# Side-chain substitutions in a minibinder for phosphoglycolate phosphatase

The target is phosphoglycolate phosphatase from Thermodesulfobacteriota.

Target sequence: MNKIKLLVLDCDGVLFDSKQANTYFYNYILERVGRPPMSPEEIEFIHMHSVNECLAYLFRNMPDKLDLAKNIQKEVSYSLFFDYLVMEKGVKEFLSWAKNYLYIALCTNRTTSTYPLLSHFNLTDYFDYVMDASIVPKSNPRALLQILEHFKTSPKETLYVGDSKVDEALCKACKVSLVAFKNRALNADYYVESFDELKELLLSKFSLSKRS

Starting binder: SAFKEKMQRNFSFSLSIFRSFDDDDFSNEDIIEVLTEFYDAERAEAIENGATDEQLAELDEVFQDIVDEVNS

The predicted pose of the binder on its target:
């Protein structure tokens, strides 16, 4: 069985269902600049992209309003929308178990809300390393390569859990095995529907050694 | 120039990450593909930020030097 030393987790779509919270967040900004709310197509776009990429997209036809939108985004606290986030069942139980065997890293397109979110849900201490889009967005393969270098691990010793096409592209570029979380439409090496299934996958398909 | 030196450091850092892996993990072609994606992103950002023709030529030269290094 392949030895895994590093587990990399996406935040949105894996730790949390964040669709509603993100929708309210961007529509709040749009309302304050006088732009109509997002279309369904725009809502689909924002789930895969950083806040800077999302604002550039949402204001593609109103470029004179982009700086105002960026200023509003800097002033608004994403914590106003935390009540709309739904944490996946069994996350903390899984992380408590997994940290005995694996380095655990977060890889997210969040920027300013990353650490406030982790703190609010008491998740901070589970992650040995956090890569967010204020450092490198997931559209750039360096986001994952830099995580691997930090732990001095190889792609073949690493498993990435994600839910989007951005995660699929990232893993392909970095030759890291992808576990698709609640998304069978992805081209992935493994598919799970819950953290219980993720634990079963790790125990049945991979060689785990206790961390010291 | 300061711009050229910054680009040299960025590409050298990225290459050093690849060199930290086993030889079987990434072929030269794999490395060049990823560095090309990084180069395309840096070039687009530089243009958006008002880079001069001289700065873009510096970036292109830095990228070509890194590609040559990978293939050497």
């Amino acid at each position: 069985m392949n030895k895994i030393k590093l587990l990399v987790l996406d935040c949105d779509g894996v730790l949390f269902d964040s669709k509603q919270a993100n929708t309210y967040f961007y529509n709040y900004i749009l309302e304050r600049v006088g732009r109509p709310p997002m279309s369904p197509e725009e809502i689909e776009f924002i789930h895969m992209h950083s806040v800077n990429e999302c604002l550039a997209y949402l204001f593609r036809n109103m470029p004179d309003k982009l700086d105002l939108a960026k200023n509003i985004q800097k002033e608004v606290s994403y914590s106003l929308f935390f009540d709309y986030l739904v944490m996946e069942k069994g996350v903390k139980e899984f992380l408590s178990w997994a940290k005995n065997y694996l380095y655990i890293a977060l890889c997210t397109n969040r920027t300013t809300s990353t650490y406030p979110l982790l703190s609010h849900f008491n998740l901070t201490d589970y992650f040995d390393y956090v890569m967010d889009a204020s450092i490198v967005p997931k559209s750039n393969p360096r986001a994952l390569l830099q995580i691997l270098e930090h732990f001095k691990t190889s792609p073949k010793e690493t498993l990435y859990v994600g839910d989007s096409k951005v995660d699929e592209a990232l893993c392909k570029a970095c030759k890291v095995s992808l576990v698709a979380f609640k998304n069978r439409a992805l081209n992935a090496d493994y598919y799970v529907e819950s953290f219980d299934e993720l634990k079963e996958l790790l125990l049945s398909k991979f060689s785990l050694s206790k961390r010291s | 120039s300061a711009f050229k030196e910054k680009m040299q450091r960025n590409f050298s850092f990225s290459l050093s990450i690849f060199r930290s892996f086993d030889d079987d993990d990434f072929s030269n072609e794999d490395i060049i593909e990823v560095l090309t994606e990084f180069y395309d992103a840096e070039r687009a950002e530089a243009i958006e930020n008002g880079a001069t023709d001289e700065q873009l030529a510096e970036l292109d030269e830095v990228f070509q030097d890194i590609v040559d290094e990978v293939n050497s």

Every structure and outcome here is a computational prediction, not a laboratory measurement.

## 1. D25→S and A41→S

Should the binder with D25→S and A41→S be considered a gain-of-binding variant? No, the predicted effect is neutral. In the binder's loop, D25 only grazes target S154, P155, K156 and K175, and serine grazes all but K156. On helix 2, the new S41 just reaches target S139. Neither adds a firm contact, and the starting design remains the baseline.

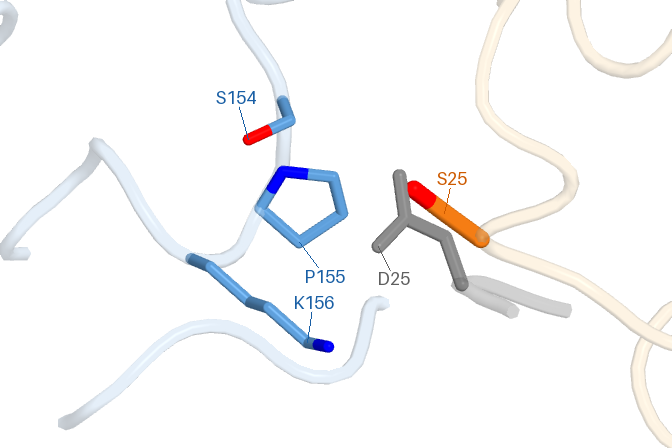
D25→S near target S154, P155 and K156, with the old side chain gray, the new one orange and target residues blue. Each close-up shows one of several predicted models, with close polar atoms joined by dashes; only those that persist from model to model count as bonds in the text.

## 2. D25→E

Does D25→E impair binding to the target? No, predicted binding is left intact. Glutamate keeps the negative charge on a longer side chain, and the residue now makes a backbone hydrogen bond to target K175. That brings no clear advantage, so the baseline stays.

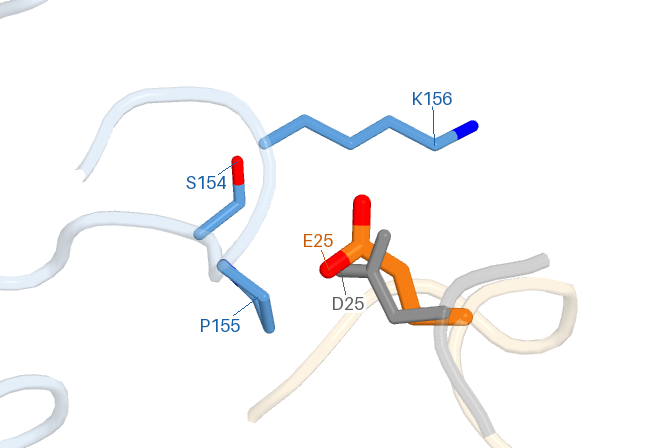
D25→E beside target S154, P155 and K156.

## 3. D30→E and E37→M

Is the candidate with D30→E and E37→M an improvement over the baseline? Yes, a large predicted improvement. Both positions lie on binder helix 2. Position 30 keeps its salt bridge to target K175, though it packs less against it. Where E37 hardly reached target P141, methionine rests against both P141 and A173.

Covering that nonpolar patch plausibly outweighs the contacts lost between binder F21 and target L148, and binder F26 and target P155, although neither substitution is tested alone. Both enter the baseline.

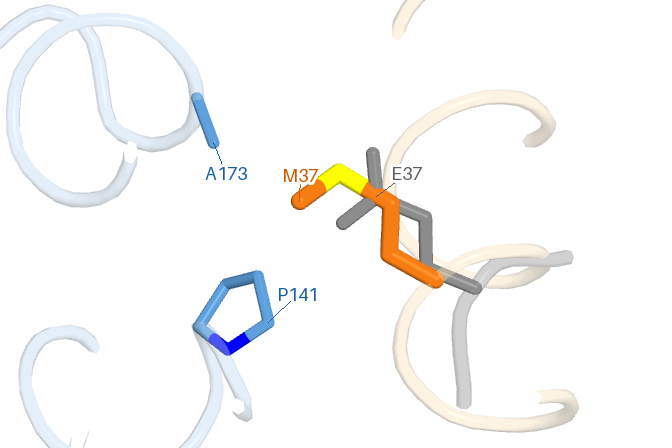
E37→M with target P141 and A173.

## 4. D23→L

What does D23→L do to the strength of the complex? It is predicted to weaken it. This binder loop position has no stable contact with the target before or after. Elsewhere, binder N10 gains a hydrogen bond to target R142 and binder F21 regains target L148, so the contacts do not explain the decline. Aspartate may help shape the loop, and it is retained.

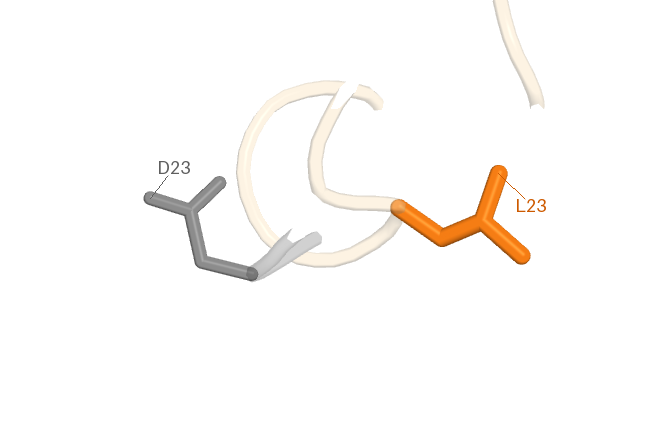
D23→L, with the old binder overlaid on the new pose and no target residue near enough to draw.

## 5. D23→T and F26→Y

If D23→T and F26→Y were adopted, would they be worth keeping? No, predicted binding declines. Position 23 still makes no lasting contact. Further along the binder loop, F26 lies against target C174 and K175, whereas tyrosine keeps only K175.

Binder F13 and F18 pick up contacts, but binder F21 leaves target L145, and target K175 loses its hydrogen bond and salt bridge to binder D25 and E30. Either substitution could be unsettling the loop, and neither is kept.

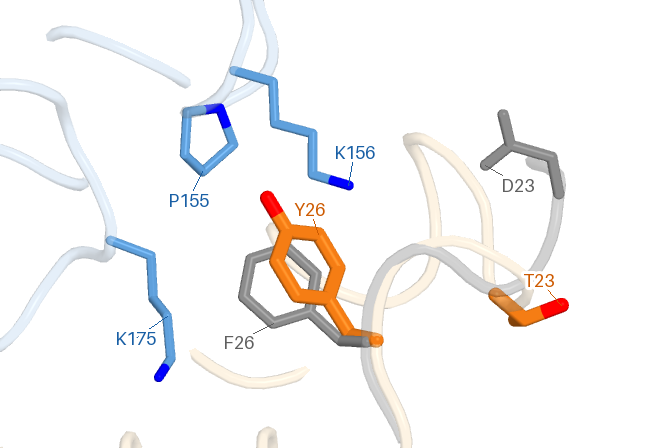
F26→Y and D23→T with target P155, K156 and K175, the old binder overlaid on the new pose.

## 6. F21→V and A41→L

Do F21→V and A41→L make a gain-of-binding variant? No, predicted binding falls sharply. In the baseline, loop residue F21 covers target L145, S154 and P155, while A41 on helix 2 sits against target N140. The candidate cannot be placed reliably, so its contacts are unknown. Valine may be too short to replace the ring, or leucine too bulky beside N140. The baseline stands.

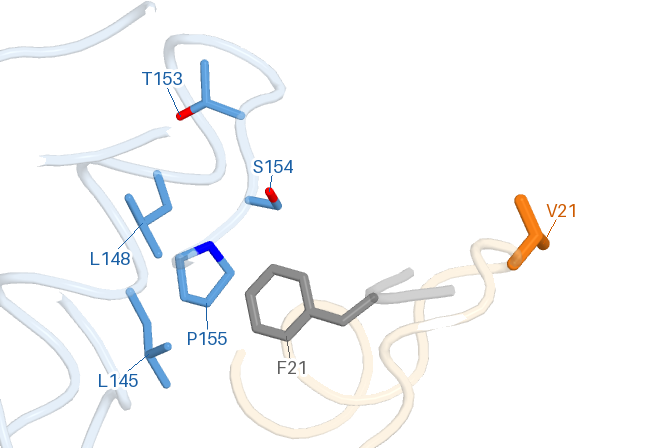
F21→V, overlaid on the earlier design's pose, with target L145, L148, T153, S154 and P155.

## 7. F26→Y and E30→G

Do F26→Y and E30→G impair binding? Yes, predicted binding is severely impaired, and no trustworthy pose emerges. Both alter the binder's hold on target K175: F26 packs against it and neighboring C174, while E30 supplies a salt bridge. Glycine cannot make that bridge and tends to destabilize helices, and tyrosine adds a polar hydroxyl. Their effects cannot be separated here, and both are dropped.

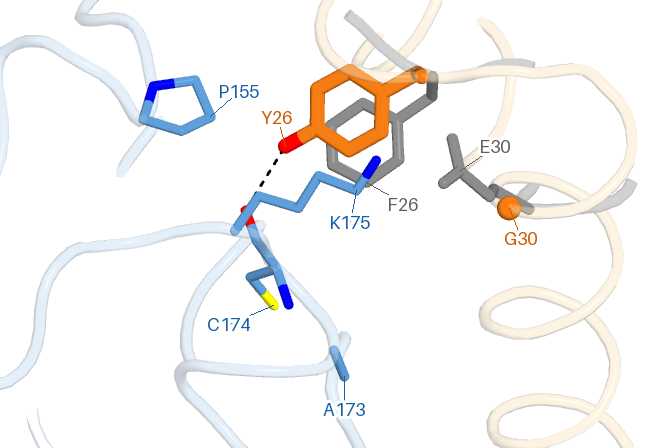
F26→Y and E30→G with target P155, A173, C174 and K175.

## 8. N10→Y

Is the N10→Y candidate an improvement over the baseline? No, it is predicted to be on par. On binder helix 1, asparagine and tyrosine both lean against target R142. The larger ring finds no additional partner, which may be why it adds nothing. N10 stays.

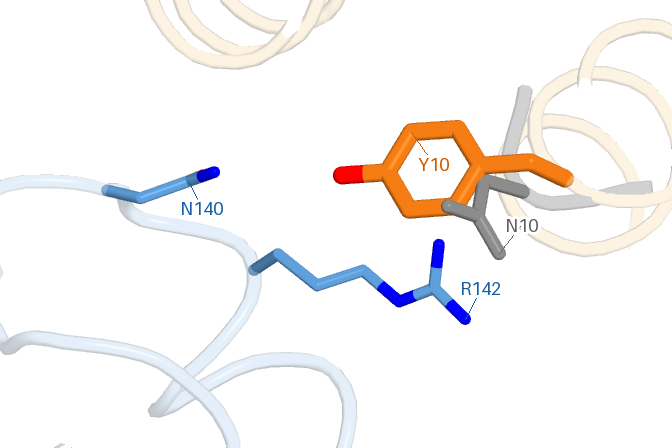
N10→Y near target N140 and R142.

## 9. V34→R and F38→Y

What do V34→R and F38→Y do to the strength of the complex? They weaken it greatly in the prediction, leaving the binder's placement uncertain. On baseline helix 2, V34 contacts target P141 and A173, and F38 contacts target N140, P141 and R142. A long, charged arginine seems ill suited to valine's nonpolar site, but the tyrosine could contribute too. Neither is carried forward.

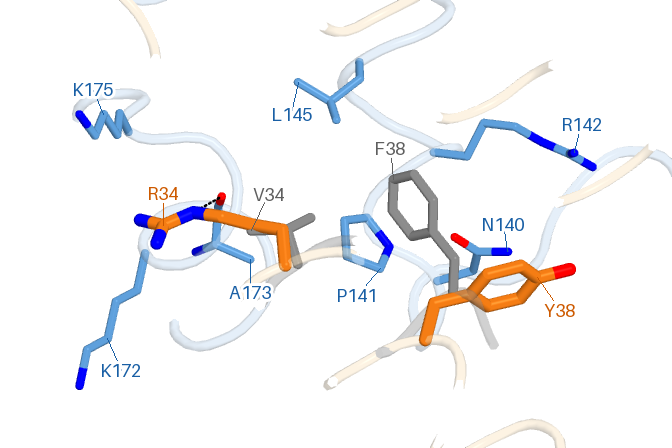
V34→R and F38→Y among target N140, P141, R142, L145, K172, A173 and K175.

## 10. F13→L and F26→L

Would F13→L and F26→L be worth keeping? No, modelled binding declines. On helix 1, F13 touches target Q146 and E149, while leucine keeps only E149. In the loop, L26 loses target C174 and merely brushes K175.

The binder shifts: its I17 moves from target E149 to P155, its F18 reaches target C174 and K175, and its F21 leaves target L145 and P155. This looks like a rearrangement around the space vacated by the ring at 26, though both substitutions may matter. The baseline is unchanged.

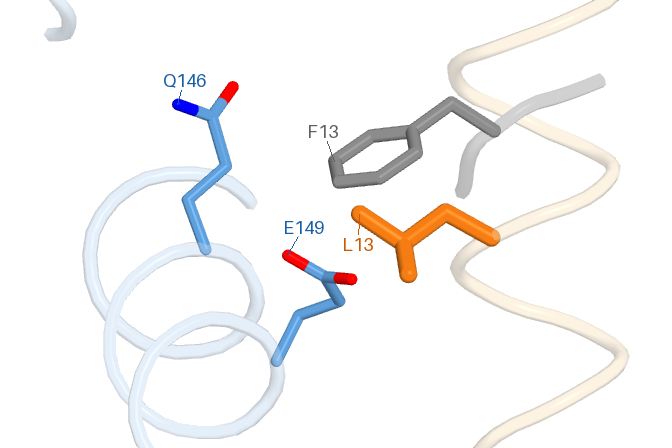
F13→L beside target Q146 and E149.

## 11. F18→L and D25→E

Should F18→L with D25→E count as a gain-of-binding variant? Yes, it is predicted to gain binding. Leucine on helix 1 preserves the contact F18 made with target L145. In this baseline, D25 has a salt bridge to target K156 and a backbone hydrogen bond to K175. Glutamate keeps the hydrogen bond and trades the bridge for packing against target P155 and K156.

D25→E alone was neutral in the starting design, so the gain may come from leucine, the pairing or the changed background. Both join the baseline.

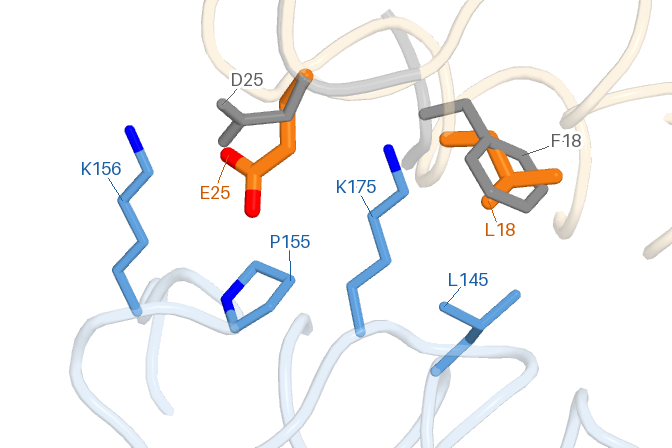
D25→E and F18→L with target L145, P155, K156 and K175.

## 12. F26→V

Does F26→V impair binding? Yes, predicted binding is badly impaired. The loop's phenylalanine lay against target C174 and K175, but valine scarcely reaches K175, and the binder adopts a different pose. This single substitution suggests that hydrophobicity is not enough here: the site seems to need a large ring's reach. F26 is retained.

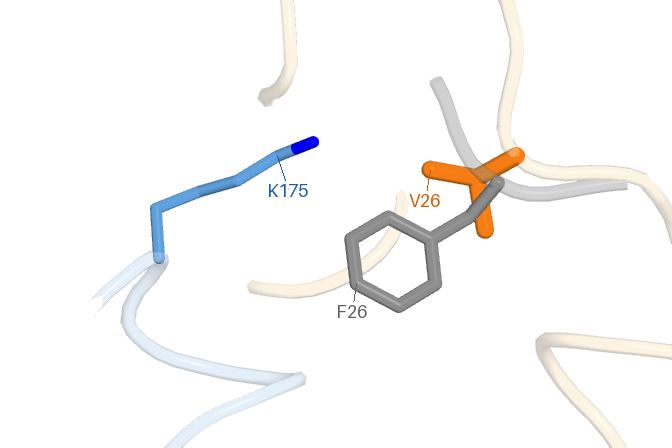
F26→V near target K175, with the old binder overlaid on the new pose.

## 13. F38→E

Is the F38→E candidate an improvement over the baseline? Yes, predicted binding improves. Glutamate on helix 2 preserves the ring's packing against target P141 and R142 and adds a salt bridge to R142. Binder F13 also gains contact with that arginine. The likely benefit is a complementary charge obtained without giving up packing. E38 becomes part of the baseline.

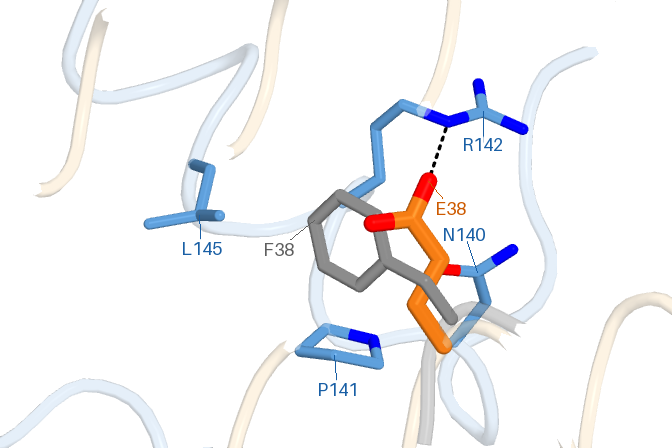
F38→E with target N140, P141, R142 and L145.

## 14. F13→E and D23→L

What do F13→E and D23→L do to the strength of the complex? Nothing notable, according to the prediction. Binder F13 spans target R142, Q146 and E149, while glutamate only skims Q146. Position 23 remains without a steady partner, and binder M37 loses target A173. The contacts do not explain this tolerance, particularly as D23→L alone hurt an earlier baseline. Neither is adopted.

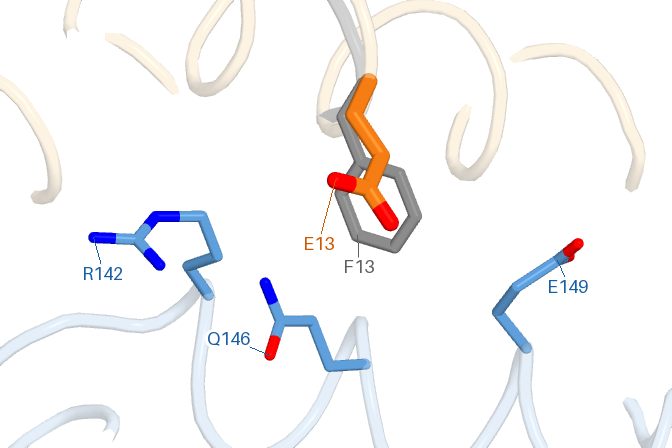
F13→E beside target R142, Q146 and E149.

## 15. F13→Q and M37→F

If F13→Q and M37→F were adopted, would they be worth keeping? Not especially, as predicted binding barely changes. Glutamine retains only target Q146 from the partners of F13. On helix 2, phenylalanine covers target P141, A169 and A173 just as methionine does, suggesting that this patch accepts either large nonpolar side chain. The baseline stays.

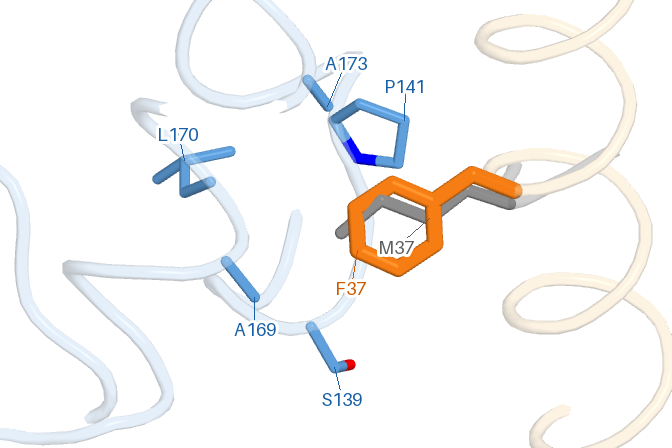
M37→F with target S139, P141, A169, L170 and A173.

## 16. E25→W and F26→W

Do E25→W and F26→W make a gain-of-binding variant? No, the computed effect is neutral. In the binder loop, W25 keeps the backbone hydrogen bond to target K175 and packs against K156 and K175, where glutamate met P155 and K156. W26 preserves contact with target C174 and K175, consistent with a large ring suiting that site. The extra bulk earns nothing, and neither is kept.

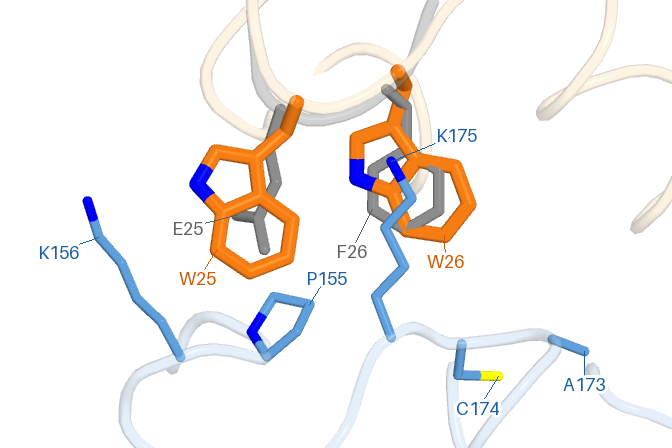
F26→W and E25→W with target P155, K156, A173, C174 and K175.

## 17. F13→H and E25→R

Do F13→H and E25→R impair binding? No, binding is expected to remain intact. Histidine gives up target R142 and Q146 but stays against E149 and hydrogen-bonds to it. R25 loses glutamate's packing yet keeps the backbone hydrogen bond to target K175, which needs no particular side-chain charge.

Binder D24 now engages target P155 and K156, perhaps compensating, while binder M37 loses target A173. The baseline holds.

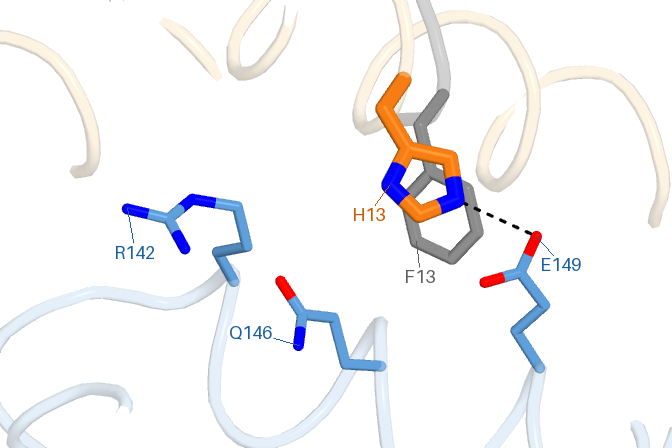
F13→H near target R142, Q146 and E149.

## 18. L18→M

Is the L18→M candidate an improvement over the baseline? No, the two are predicted to be on par. Both flexible, nonpolar side chains reach from helix 1 to target L145. Binder V34 gains contact with target A173, and binder E38 with target N140, without a clear benefit. L18 stays.

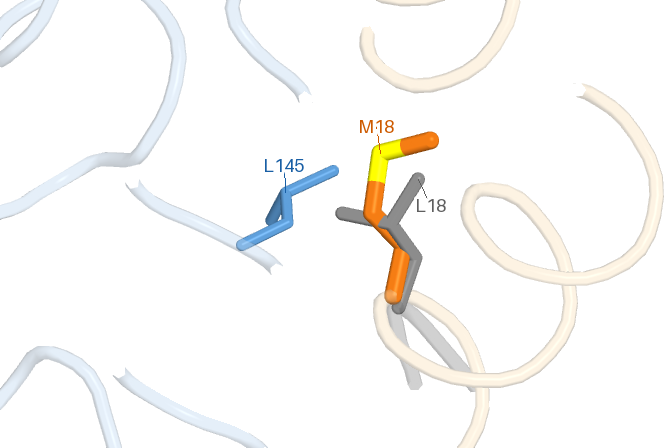
L18→M against target L145.

## What this target wants from a binder

The best design overall is candidate 13, which carries F18→L, D25→E, D30→E, E37→M and F38→E. It is predicted to bind far better than the start, with a confidently modelled interface.

Final binder: SAFKEKMQRNFSFSLSILRSFDDDEFSNEEIIEVLTMEYDAERAEAIENGATDEQLAELDEVFQDIVDEVNS

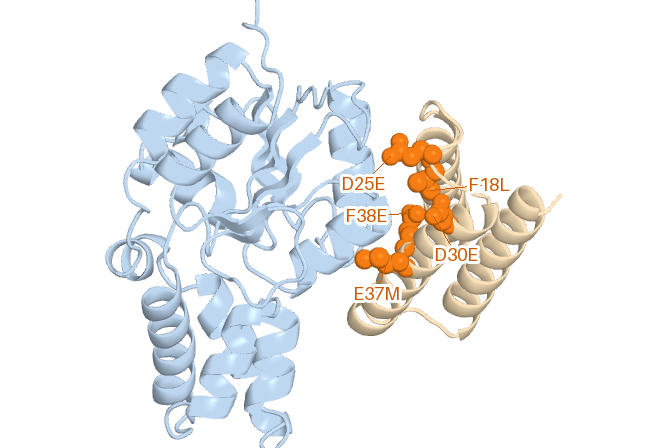
The final complex, with the target pale blue, the binder pale orange and side chains that differ from the start as orange spheres.

The predictions favor nonpolar packing flanked by acidic residues. On binder helix 2, that means a compact V34 against target P141 and methionine or phenylalanine at 37 over target P141, A169 and A173. On either side, binder E30 pairs with target K175, and binder E38 and E42 with target R142. On helix 1, I17 and a leucine or methionine at 18 cover target L145.

In the binder loop, the predictions favor phenylalanine or tryptophan at 26 against target C174 and K175, with F21 retained beside target P155. Binder positions 10, 13 and 25 appear more permissive, with very different residues at 25 preserving the backbone hydrogen bond.

The clearest thing to avoid is shrinking binder F26, and replacing D23 is risky despite its lack of contacts. Tyrosine at 26, valine at 21, glycine at 30, arginine at 34, tyrosine at 38 and leucine at 41 also warrant caution, although each appears only in paired substitutions predicted to weaken binding.